# Mutating a minibinder against a PadR family regulator

The target was a PadR family transcriptional regulator from Eubacteriales.

Target sequence: MKKELSKTSANKNIQNFEAQFKKSTTQLLVLHFLSKEEMYAYDIIRKTLELSNNVYKMPLLYNILNRLEEDNYIMQSRREVSKTNRVRVYYKITSNGLQYLLDLKHCYMQLSESVNNILFGEDSTT

Starting binder: MSRRERILDQIEDLSDRQSDIMVEFREAAASVGDEEAAGRILDAGFSLISSIDSIIETLLNMLDQ

Modelled complex:
Amino acid sequence: MKKELSKTSANKNIQNFEAQFKKSTTQLLVLHFLSKEEMYAYDIIRKTLELSNNVYKMPLLYNILNRLEEDNYIMQSRREVSKTNRVRVYYKITSNGLQYLLDLKHCYMQLSESVNNILFGEDSTT
Amino acid sequence: MSRRERILDQIEDLSDRQSDIMVEFREAAASVGDEEAAGRILDAGFSLISSIDSIIETLLNMLDQ
């Protein structure tokens, strides 16, 4: 009984940890993609799936895009009409967005190195 | 067509619909002279976008199957 409940609870806790980690890093990935070229929403979904081997799936992408646009880190750059006669909106990174991306990358590198040093640096002495 | 390709095609179609809808409701909101009515149009439009995002999320999670 206790092992069954503990096992189920541990799986839920790991899923929550993963979800929070992905949520905190999603803006960084979107800004990185847009720093390379203009993209519309589906481009970002496909790139995320491809480069992460489906680990990142980018749910709620329009919430992310809307927030980044409200903060002036990205802007609409152009529109095109798809083969099915739908309007696609492309986004590009702004200069404010580029600076934010550089700050985020620096912050990510410092935090990830610090965590790695705590988790794994001491075990290498053996 | 593989199951994965069919799911991705559905996501692309829904994402294109979101973009098209967003353009339409933002233009509708900009064309009204009443600020309160424009706000209601934007609120309703983003609610619709969020509902479509929920469908896309479900489809994305099916890629693991």

Every structure and binding effect described here was computed, not measured.

## Candidate 1: V23->W, I49->Q, L60->I

With V23->W, I49->Q and L60->I, predicted binding was far weaker, and the starting design remained the reference. Binder W23 added packing against target V87, and binder Q49 gained a hydrogen bond to target N66. Binder I60 exchanged target L49 for I45. New contacts thus did not guarantee improvement, and no single mutation could be blamed.

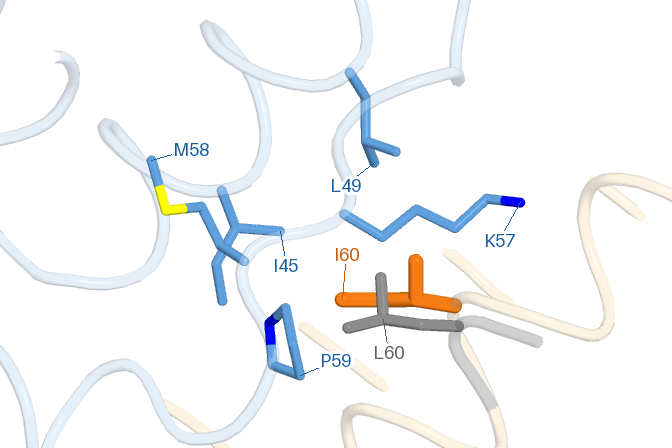
Binder L60->I near target I45, L49 and K57, with the old side chain gray, the new one orange and target residues blue. Only one of the repeated predictions is pictured each time, with dashes for its possible hydrogen bonds; some don't hold up in repeat predictions, and the text doesn't count them.

## Candidate 2: L8->S, E12->L

The pair L8->S and E12->L was far inferior by the score. Binder L8 had rested against target R46 and made a backbone hydrogen bond to target Y42, whereas serine only grazed that tyrosine. Binder L12 still met Y42 but, being uncharged, lost the salt bridge to target R88. Either loss may have mattered.

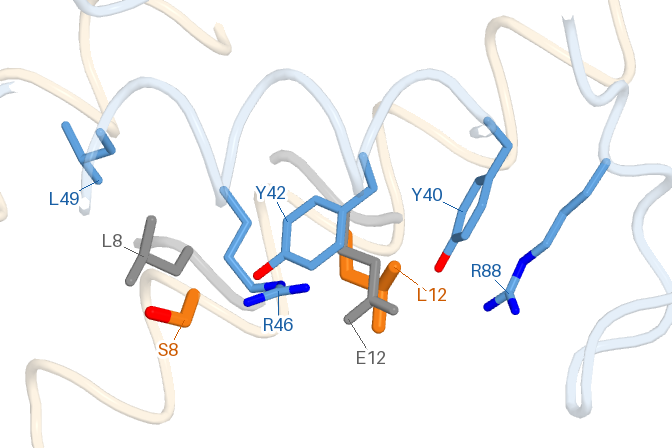
Binder E12->L and L8->S with target Y42, R46 and R88.

## Candidate 3: D13->E, D53->S

Carrying D13->E and D53->S, this candidate was predicted to bind better and became the reference. Binder E13, one methylene longer than aspartate, kept the salt bridge to target R86 and also reached target T84, packing and hydrogen bonding there. Binder S53 traded contact with target L60 for a hydrogen bond to the backbone of target P59. Both mutations plausibly helped, but neither was tested alone.

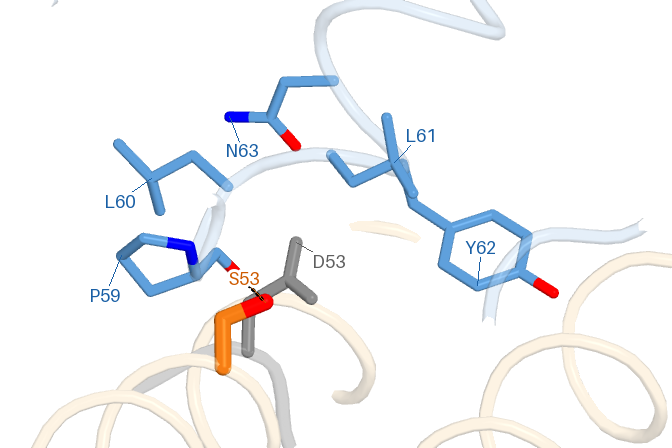
Binder D53->S beside target P59, L60 and Y62.

## Candidate 4: R4->Q, L8->A

R4->Q with L8->A weakened predicted binding. Binder R4 had hydrogen bonded to target N54, while the shorter glutamine found no lasting partner. Binder A8 preserved the backbone hydrogen bond to target Y42. Farther away, binder I49 and L63 lost their packing against target Y62 and L49, respectively, suggesting that the second helix sat differently.

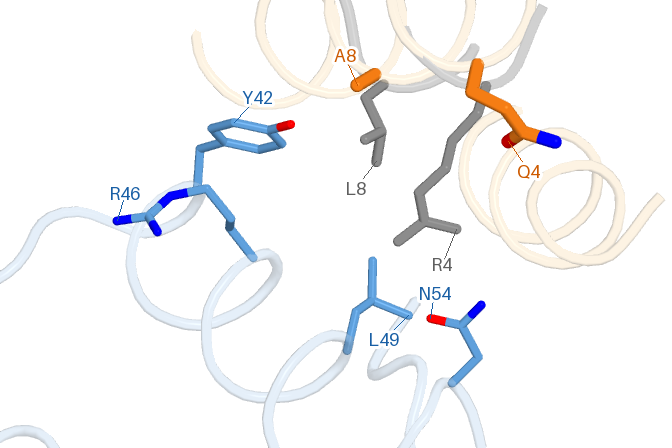
Binder L8->A and R4->Q with target Y42, R46 and N54.

## Candidate 5: E13->R, D16->E

E13->R and D16->E gave a design predicted to bind far worse. Reversing the charge at binder position 13 erased its contacts with target T84 and R86, probably because the two arginines repelled each other. Binder E16 kept the salt bridge to target R88 and hydrogen bonded to target S82 and T84, but binder D20 lost its hold on R86.

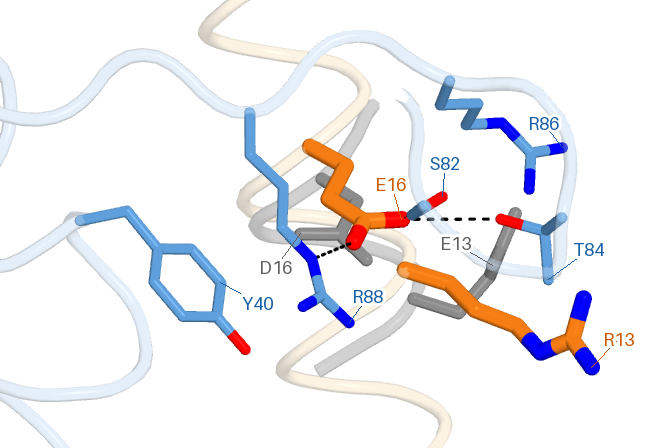
Binder D16->E and E13->R among target S82, T84, R86 and R88.

## Candidate 6: Q18->S, R26->Q

By the score, Q18->S with R26->Q was inferior to the reference. Binder S18 still lay against target Y62. The larger change in contacts came at binder position 26, where arginine had supplied a hydrogen bond to target N66 and a salt bridge to target E69. Neutral glutamine made neither and merely brushed target Q76, so it seemed the likelier cause.

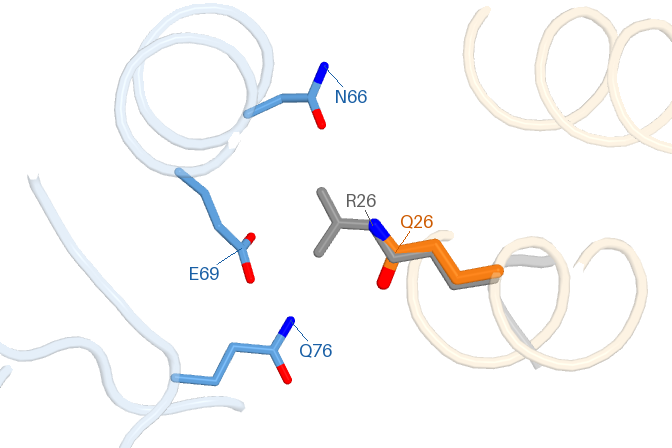
Binder R26->Q with target N66, E69 and Q76.

## Candidate 7: E12->H, F46->M, S50->N

Predicted binding grew stronger with E12->H, F46->M and S50->N, and all three were carried forward. Binder H12 replaced the salt bridge to target R88 with a hydrogen bond, kept its contacts with target Y40 and Y42, and added packing against Y40. A polar aromatic ring may suit this pair of tyrosines. Binder M46 had less contact with target N66 than phenylalanine had, and binder N50, like serine, only skimmed target N63. The separate contributions remained unknown.

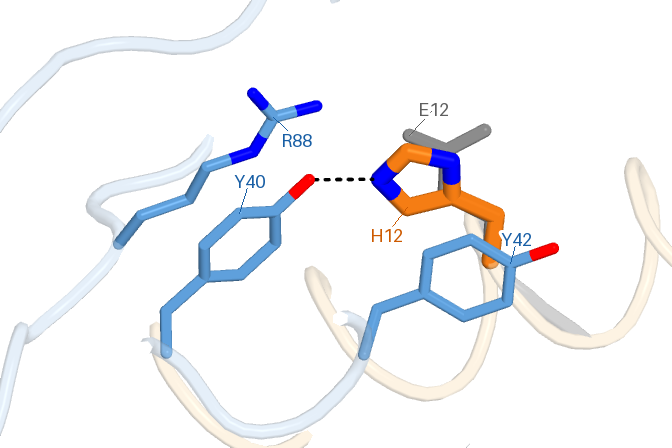
Binder E12->H beside target Y40, Y42 and R88.

## Candidate 8: L14->A, A37->E

L14->A and A37->E left predicted binding essentially unchanged and were not kept. Neither binder position touched the target consistently, before or after, which fit the neutral result. New packing between binder I56 and target P59 brought no evident benefit.

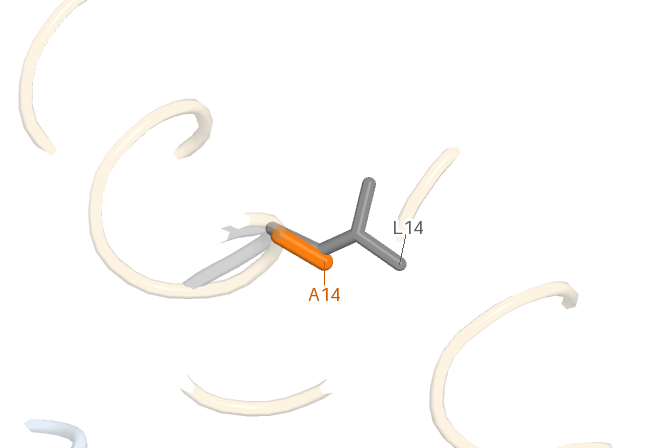
Binder L14->A, with no target residue near enough to draw.

## Candidate 9: R4->K, I11->G

The candidate with R4->K and I11->G was far inferior by the score. It could not be placed reliably on the target, so its contacts were unknown. In the reference, binder R4 hardly reached target N54, while binder I11 nestled against target Y42 and I45. Glycine removes that hydrophobic side chain and tends to destabilize helices, making it the stronger suspect.

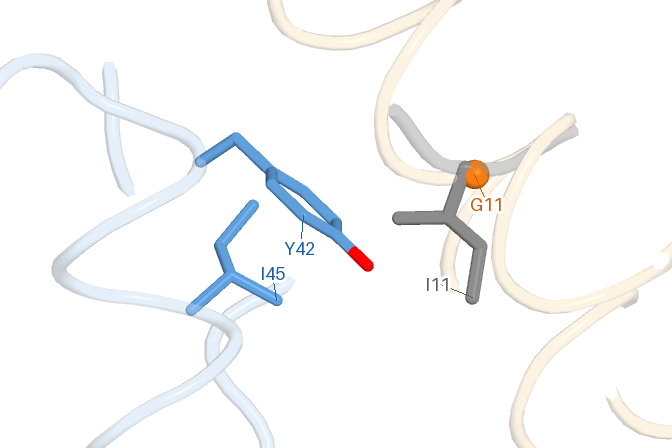
Binder I11->G, overlaid on the reference pose, near target Y42 and I45.

## Candidate 10: E13->D, D20->W

After E13->D and D20->W, the design was predicted to bind worse. The shortened binder D13 lost the hydrogen bond to target T84 and the salt bridge to target R86. Binder D20 had also paired with R86 and hydrogen bonded to the backbone of target V87; bulky, neutral tryptophan did neither. Stripping R86 of both acidic partners probably contributed.

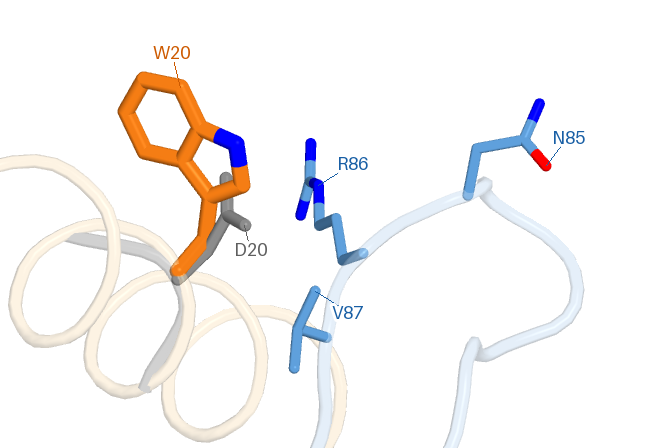
Binder D20->W next to target N85, R86 and V87.

## Candidate 11: I11->L, M46->R, I49->V

Together, I11->L, M46->R and I49->V made predicted binding far weaker. No trustworthy pose emerged, so contacts could not explain the result. Binder I11 had packed against target Y42 and I45, and binder I49 against target Y62. Those sites may be sensitive to side-chain shape, or the new charge at binder position 46 may have been disruptive.

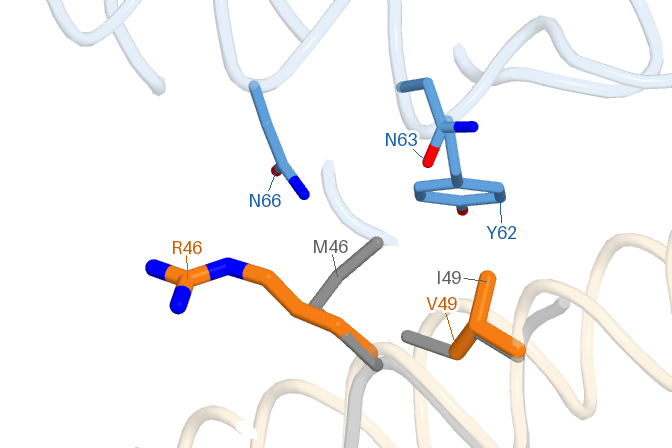
Binder M46->R and I49->V, overlaid on the reference pose, near target Y62, N63 and N66.

## Candidate 12: R17->L, A44->E

R17->L with A44->E was level with the reference by the score and was set aside. Leucine at binder position 17 kept the packing against target R86 while removing a nearby like charge, and binder E44 made no stable contact. The apparent repulsion between the arginines may therefore have cost little.

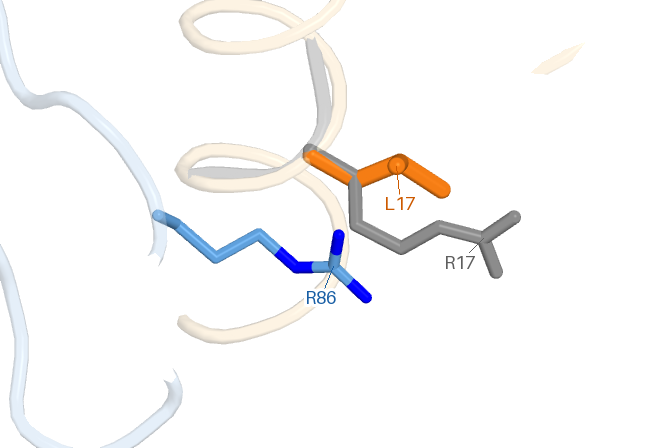
Binder R17->L beside target R86.

## Candidate 13: S19->N, N61->S, L63->Y

This candidate combined S19->N, N61->S and L63->Y and was predicted to bind far worse. The small binder S19 had hydrogen bonded to the backbone of target V87 and V89. Asparagine lost those bonds and engaged target Y62 and R88, perhaps because it did not fit against the strand. Binder Y63 met target N54 instead of L49, and binder S61 lost a marginal contact with target K57. Binder I11, E13 and D16 also lost contacts, suggesting a wider disturbance.

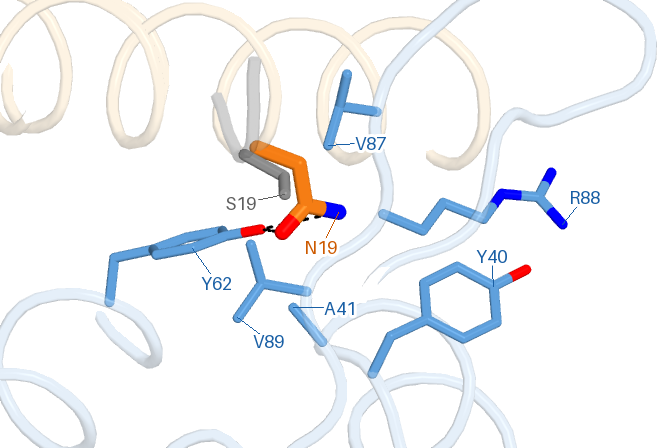
Binder S19->N with target Y62, V87, R88 and V89.

## Candidate 14: M22->N, V23->Q

Predicted binding stayed about the same with M22->N and V23->Q, so the reference stood. Binder N22 remained against target Y62, left target V89 and hydrogen bonded to target N66, which lost its bond to binder R26. Binder Q23 swapped packing against target R79 for a hydrogen bond to target Q76. Gains and losses apparently balanced.

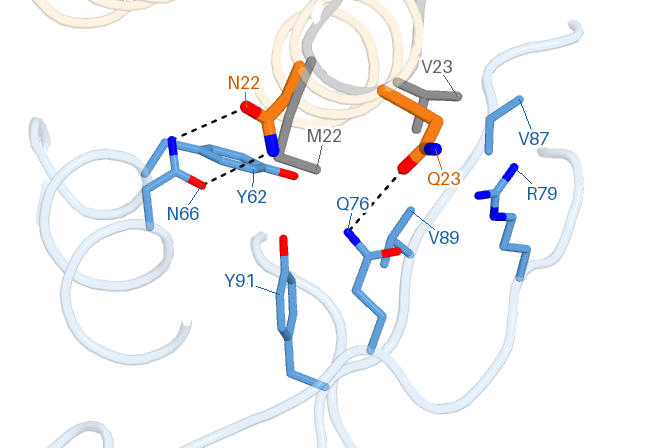
Binder M22->N and V23->Q among target Y62, N66, Q76, R79 and V89.

## Candidate 15: E24->K, D34->S

E24->K with D34->S was superior by the score and became the reference. Contacts did not explain this: neither binder position engaged the target steadily, and binder D20 even lost its salt bridge to target R86. An effect on overall charge, or on the binder loop holding residue 34, was possible but untested.

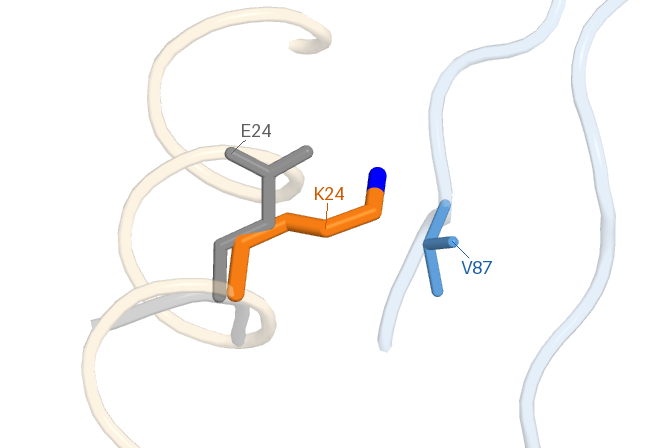
Binder E24->K with target V87.

## Candidate 16: M22->Y, E57->R, L60->A

With M22->Y, E57->R and L60->A, predicted binding was weaker. Binder Y22 hydrogen bonded to target N66 and E69, but binder R26 lost its salt bridge to E69, possibly through competition. Binder R57 still rested on target P59. Binder A60 kept contact with target K57 but lacked leucine's reach to target L49 and P59.

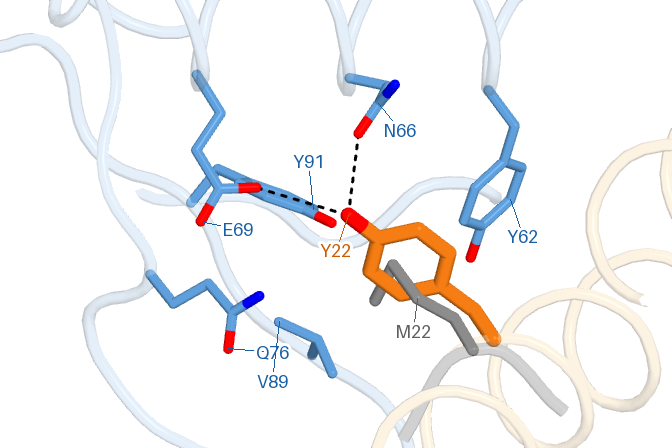
Binder M22->Y near target Y62, N66 and E69.

## The resulting design

Candidate 15 was the best overall and was predicted to bind far better than the start, with a confidently modelled interface. It carried E12->H, D13->E, E24->K, D34->S, F46->M, S50->N and D53->S.

Final sequence: MSRRERILDQIHELSDRQSDIMVKFREAAASVGSEEAAGRILDAGMSLINSISSIIETLLNMLDQ

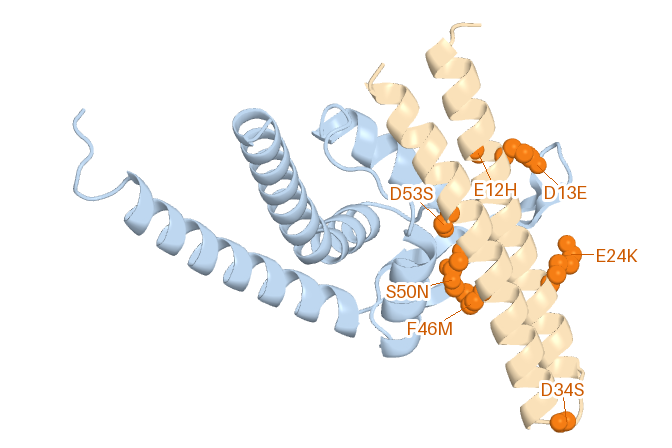
The whole final complex, with the target pale blue, the binder pale orange and side chains that differ from the start as orange spheres.

## What this target wants from a binder

Mutations always came in groups, so preferences at single positions are inferences. Along the binder's first helix, the predictions favored acidic E13, D16 and D20 facing target R86 and R88, and a small hydroxyl at binder position 19 for the backbone of target V87 and V89. They also favored hydrophobic binder I11 against target Y42 and I45, the polar ring of binder H12 beside target Y40, and positive binder R26 opposite target E69.

On the second helix, the favored design placed hydrophobic binder I49 against target Y62, binder L60 and L63 against target L49, and small, polar binder S53 at the backbone of target P59. Salt bridges from binder E27 and D64 to target R79 and K57 were present but never probed.

The predictions disfavored candidates with glycine at binder position 11, arginine at 13, larger residues at 19 or 20, glutamine at 26, or smaller residues at 8 or 60. They tolerated the mutations tried at binder positions 14, 17, 37 and 44, and a pair of amides at 22 and 23.